A minibinder against mitochondrial ATP synthase subunit delta

The surface covered by this 69-residue binder, on mitochondrial ATP synthase subunit delta from Mycena citricolor, ran from a largely nonpolar strand face to helices bearing both acidic and hydrophobic side chains. All structures and binding outcomes described here were computed, and none was measured.

Target sequence: MASLRLVASAVRRAPAALSLGKRGYAEASDKIKLSLALPHQSIFSSADVVQVNICAATGDMGILANHVPSVEPLRAGVVEVIESSGSKKWFVSGGFATVHPGNKLTVNVVEAAPLEEFSPEAIRTNLQEALRVAGGNGSEEDKLEARIEADVYEALQHAVASK

Starting binder: MEEEEEEEEELLYFDFSEDDENEEEWFEKILEFLVKRGRITEEEKEEEMRKARRGYHAFYAALKKKQEQ

Here is the predicted structure of the unmutated complex.
């Protein structure tokens, strides 16, 4: 019987069980542990995923295994979680993504919902109104708030159109 | 040393579950932590809070109608 190590190398033919012994030897390095949390619930809790795509303040980015540690503020946009079986998307209005050492990713968001939870008609109507207020004669505070809202609605509109 | 790692680990250990006053308070705690660690300024925190308040409102207003009342 080949000792566990012989595997490593030399062998000839390790048994299939041996090649599965550290199952995740190569696959663990290909996956990340995702925790995606809202204040009152977790959508993912240390789940094995292949890749997470986020809209960081500095630009869109994809996070895979062996990504360097970082903290990224999120803009309104889509968080896409790619699992071995498929992908799922949530729209978030903001939050933070923290890439930890050891292939762990924590995404904390204020709110998240699947794209189908949103009304395309409401998005269009609310965007038009926000743009009108932002470009109007109101107070600077009203215009600033409307611009923030318009940014969210534009991101939503883009996300829904792209599916 | 690994000062950045310790800050990130402290953020990771910040318990975000169970403390459920509301979403705004939770998010503000995260931002206050970042200000304390020098990652953002107080002015940047206030800007992010304004974005979160209005962004949350916009998010909610774009959902399909159900139990918003």
């Amino acid at each position: 019987m080949a000792s566990l190590r012989l595997v490593a190398s030399a062998v000839r033919r390790a048994p299939a069980a041996l090649s599965l012994g550290k199952r995740g030897y190569a696959e663990a390095s290909d996956k990340i542990k995702l925790s995606l949390a809202l204040p009152h619930q977790s959508i993912f809790s240390s789940a094995d995923v292949v890749q997470v795509n986020i809209c960081a303040a500095t630009g869109d980015m994809g996070i895979l295994a062996n990504h360097v540690p970082s903290v990224e503020p999120l803009r309104a946009g889509v968080v896409e979680v790619i699992e071995s079986s498929g992908s799922k998307k949530w729209f978030v209005s903001g939050g933070f993504a923290t890439v930890h050492p050891g292939n762990k990713l924590t995404v904390n968001v204020v709110e998240a919902a699947p794209l189908e939870e949103f009304s395309p008609e409401a998005i269009r109507t609310n965007l038009q109104e926000a743009l009108r207020v932002a470009g109007g004669n109101g107070s600077e505070e009203d215009k600033l708030e409307a611009r923030i809202e318009a940014d969210v609605y534009e991101a939503l509109q883009h996300a829904v159109a792209s599916k | 040393m690994e000062e950045e790692e310790e800050e990130e680990e402290e953020l990771l250990y910040f318990d975000f579950s169970e403390d459920d006053e509301n979403e705004e308070e939770w998010f503000e705690k995260i931002l206050e932590f970042l200000v304390k660690r020098g990652r953002i300024t107080e002015e940047e925190k206030e800007e992010e809070m304004r974005k979160a308040r209005r962004g949350y409102h916009a998010f909610y207003a774009a959902l399909k109608k159900k139990q918003e009342q």

Each design changed the binder and was compared with the template, the best design up to that point.

1. L34→H/A62→L. Binder L34, in helix 2, lay against target F96. A62, in helix 3, met target F118 and Y153 and formed a backbone hydrogen bond with S119. Predicted binding was reduced, and no reliable placement emerged. Leucine may have crowded the alanine site, or histidine may have suited F96 poorly.

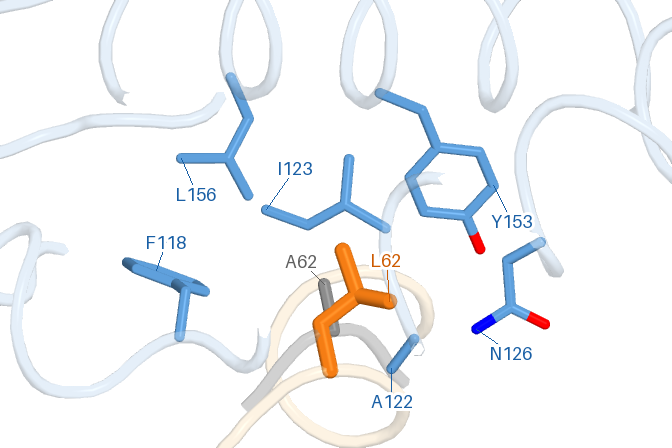
A62→L near target F118, N126 and Y153, with the old side chain gray, the new one orange and target residues blue. The close-ups each come from a single predicted structure, whose polar contacts are dashed; only those that persist from model to model count as bonds in the text.

2. E6→F/G55→A. Loop residue E6 had no lasting contact, while G55 in helix 3 grazed target S93, I148 and V152. The design ranked higher and became the template. The binder shifted, yet F6 found no steady partner and A55 only brushed target A76, S93 and V152. Alanine may have stabilized the helix, but the contacts did not explain the gain.

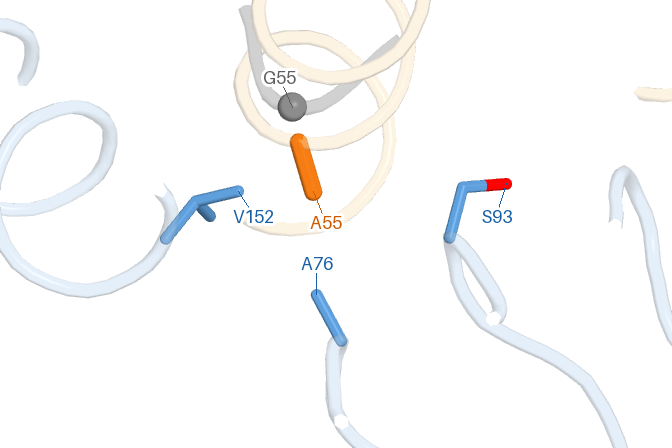
G55→A beside target A76, S93 and V152.

3. E9→W/D20→G. Neither E9 in helix 1 nor loop residue D20 had a steady partner in the template. Predicted binding was essentially unchanged, and the template stayed. In a shifted pose, W9 met target V71 and F96 and hydrogen-bonded to T98, while G20 remained free. The added contacts brought no net benefit.

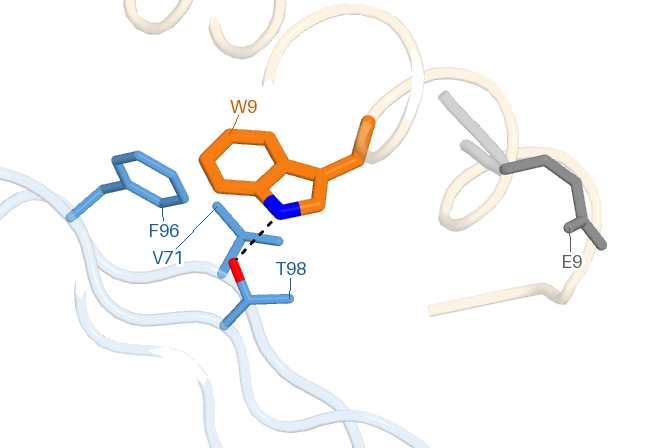
E9→W near target V71, F96 and T98, with the old binder laid onto the new pose.

4. K51→R. This helix 3 lysine rested on target I148. Arginine improved predicted binding and was carried forward. It kept that contact but lay near target R75, a like charge. The gain may have come from the accompanying shift, which brought binder E8 against target P101, and binder L11 against T98 and H100.

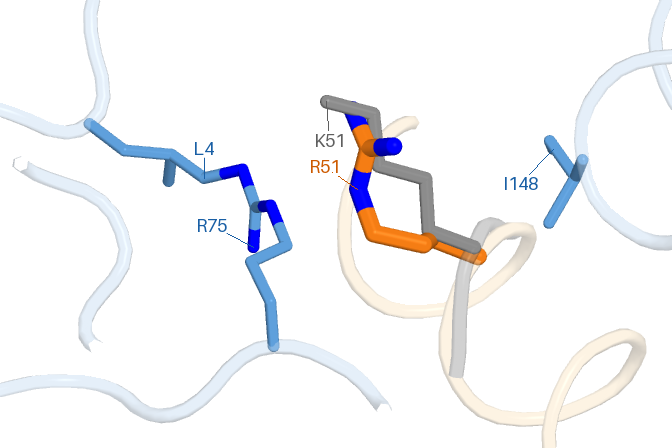
K51→R with target L4, R75 and I148.

5. E47→I/A62→D. Binder E47 in helix 3 had no stable contact, and A62 still sat against target F118 and Y153. The design ranked far lower, with no dependable pose. Burying a carboxylate beside aromatic rings would be costly. Together with design 1, this suggested a site for a small nonpolar residue, although neither design changed A62 alone.

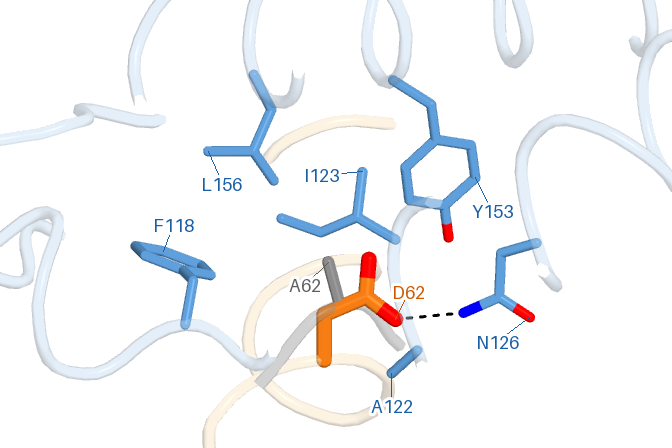
A62→D among target F118, I123, Y153 and L156.

6. E23→W/I30→V. In helix 2, E23 touched target P39 and V110 close to the like charge of E111, and I30 touched F96. Predicted binding improved, giving a new template. W23 lay on V110, V30 retained F96, and binder F27 regained V110. Replacing a repelled acid with a nonpolar ring plausibly helped, though the valine may have contributed.

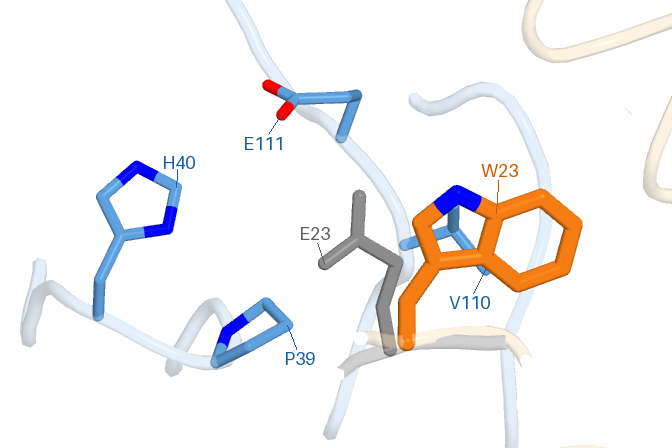
E23→W with target P39, H40, V110 and E111.

7. R54→Y/F59→V. Both positions were in helix 3. R54 lay along target E145 and I148 and formed a salt bridge with E149, while F59 nestled among F91, S93, E111, A112, A113 and F118. The pair ranked lower. Y54 exchanged the salt bridge for a hydrogen bond to target E141, and V59 no longer reached E111, A112 or A113. Either the underfilled pocket or the loss of E149 could have been responsible.

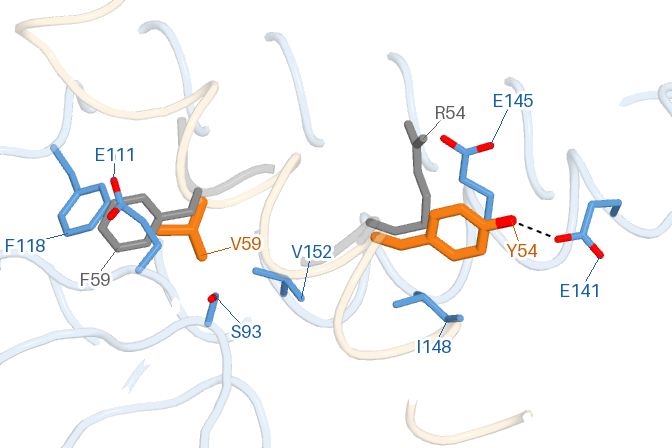
F59→V and R54→Y with target S93, E111, F118, E141, E145 and I148.

8. F6→W/Y60→F. By now binder F6 touched target V71, and Y60 in helix 3 hydrogen-bonded to E111. The ranking held about level, so neither change was kept. W6 preserved the V71 contact, and F60 still leaned on E111 without the hydrogen bond, suggesting that the hydroxyl mattered little.

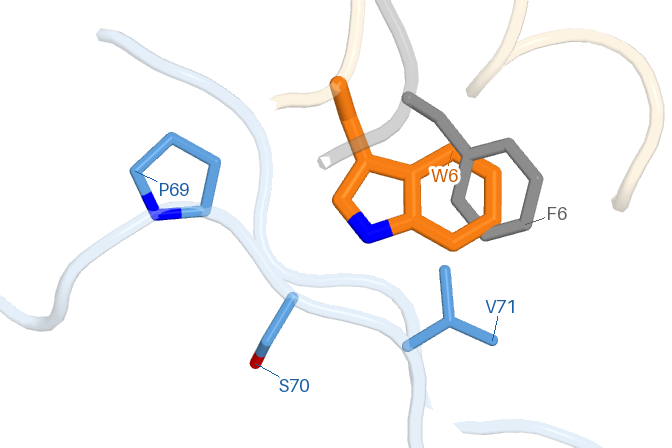
F6→W beside target P69, S70 and V71.

9. A61→I. The backbone of this helix 3 alanine hydrogen-bonded to target N126. Predicted binding was about the same, and alanine stayed. Isoleucine rested against N126 in place of that bond, so this position apparently had room for bulk without rewarding it.

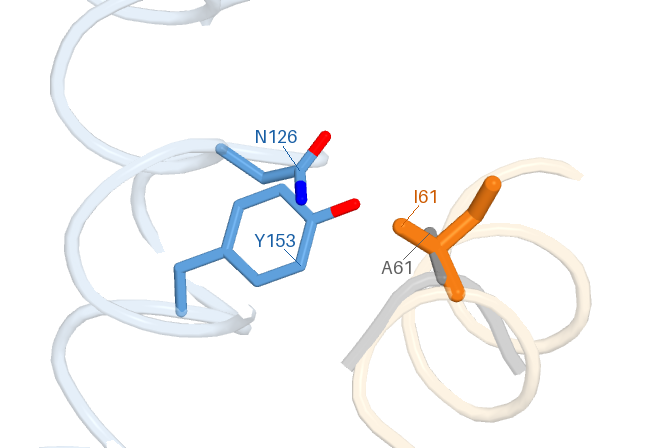
A61→I near target N126 and Y153.

10. L31→K/R54→Y. L31 in helix 2 only skimmed target F96, and R54 paired with E149. Predicted binding was sharply reduced. K31 grazed target P73, Y54 kept E145 and I148 but lost E149, and binder F14 lost its hold on F96 and N108. A charge beside the nonpolar face may have compounded the loss at position 54.

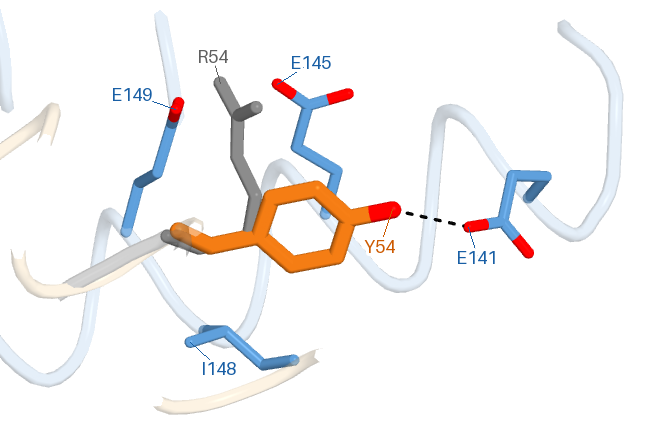
R54→Y with target E141, E145, I148 and E149.

11. F6→I/R54→P. The outgoing residues contacted target V71 and the E145, I148 and E149 patch, respectively. This design ranked lower. I6 had no steady partner, and P54 retained E145 and I148 but not E149. Proline could also have distorted helix 3, although the two changes were not separated.

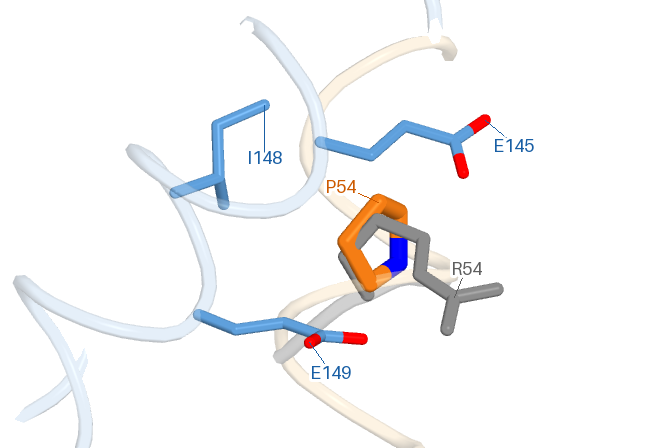
R54→P opposite target E145, I148 and E149.

12. F16→R. From a binder loop, F16 contacted target A37, L38, P39 and N108. This single change reduced predicted binding. Arginine reached only P39, and nearby binder residues L11, F14 and D15 lost contacts too. The ring had probably anchored this stretch in a way that a flexible, charged chain could not.

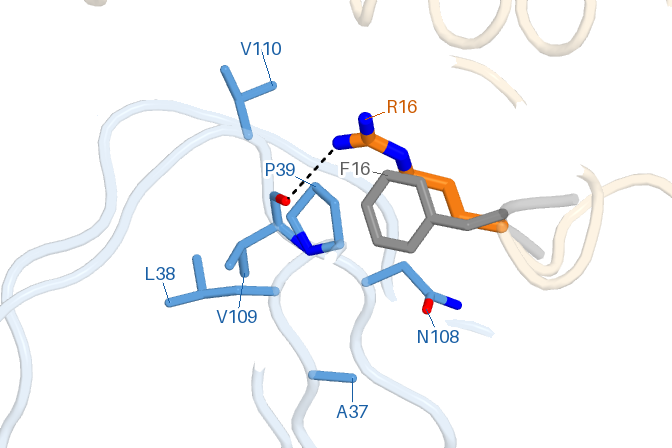
F16→R near target A37, L38, P39 and N108.

13. F27→R. The helix 2 phenylalanine spanned target F96 and V110. With arginine, the design ranked lower. R27 kept only F96, the pose shifted, and binder F14 left target V71 and F96. New contacts from binder L34 and R39 did not compensate, suggesting that this site preferred a hydrophobic side chain.

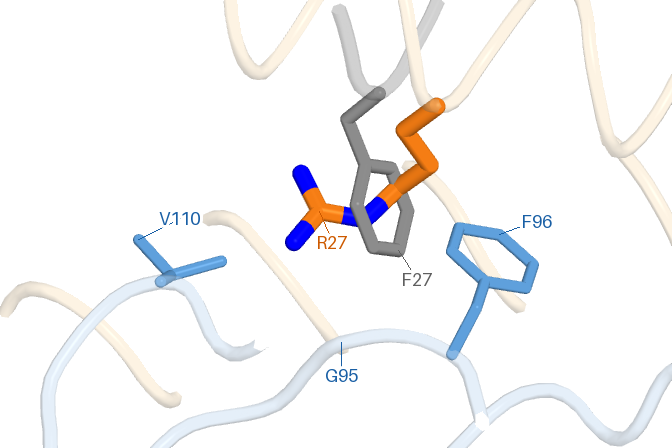
F27→R with target G95, F96 and V110.

14. V30→E/L63→H. V30 touched target F96, and L63, in the loop after helix 3, lay against E117 and F118. Predicted binding hardly moved, and the template was retained. Both replacements kept those partners, and H63 added a hydrogen bond to E117. These positions seemed to tolerate polar groups, unless the effects cancelled.

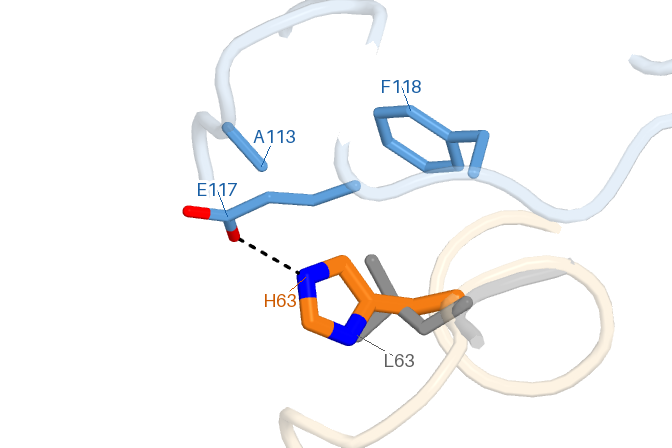
L63→H beside target A113, E117 and F118.

15. E4→R/R54→Q. Loop residue E4 had no steady contact, while R54 held its salt bridge to target E149. The design ranked about equal and was not adopted. R4 stayed free, and Q54 kept E145 and I148 while hydrogen-bonding to E149. Unlike tyrosine and proline, glutamine preserved a polar link to E149, which may have mattered more than the charge.

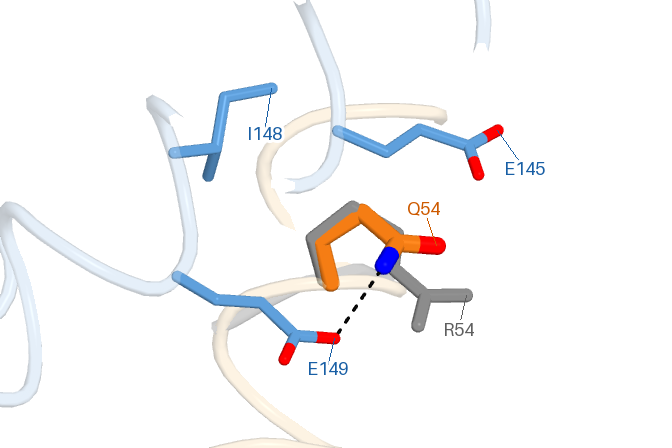
R54→Q opposite target E145, I148 and E149.

16. F27→Y/A58→H. F27 lay on target F96 and V110, and A58 in helix 3 fitted against E149, V152 and Y153. A large reduction in predicted binding followed. Y27 kept its partners and added G95, whereas H58 lost V152 despite gaining a backbone hydrogen bond to Y153. Binder F6, L11 and F14 also lost contacts. Crowding at position 58 was a plausible cause, but a poorly accommodated tyrosine hydroxyl could not be excluded.

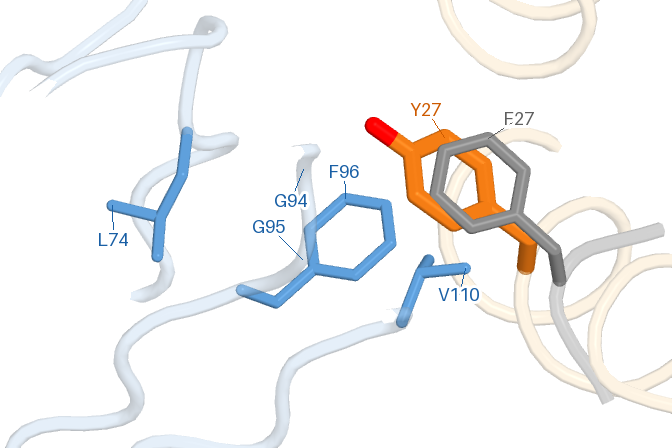
F27→Y with target L74, G95, F96 and V110.

The best binder overall was design 6, which carried E6→F/E23→W/I30→V/K51→R/G55→A. It ranked far higher than the start, and its interface was predicted with confidence.

Final binder: MEEEEFEEEELLYFDFSEDDENWEEWFEKVLEFLVKRGRITEEEKEEEMRRARRAYHAFYAALKKKQEQ

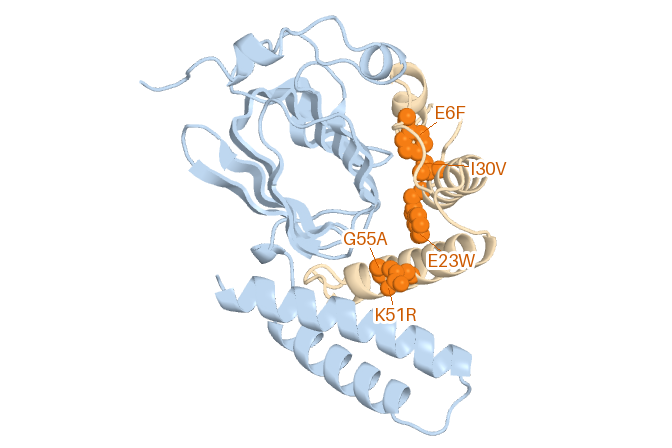
The final complex, with the target pale blue, the binder pale orange and side chains that differ from the start as orange spheres.

On the strand face, the predictions favored aromatic side chains: binder F16 against target A37, L38, P39 and N108, and binder F27 across F96 and V110. Arginine was unfavorable at either position. Binder W23 on target V110, replacing an acid near E111, belonged to an improved pair. Along helix 3, arginine was preferred to lysine at position 51, and arginine or glutamine at 54 maintained the link to target E149.

Evidence from paired changes was less certain, but it favored keeping the large F59 ring beside target F91 and F118, and small alanines at binder positions 58 and 62 against Y153. It argued against bulk or charge at those alanines, tyrosine or proline at 54, and polar replacements for binder L31 and L34 near target F96.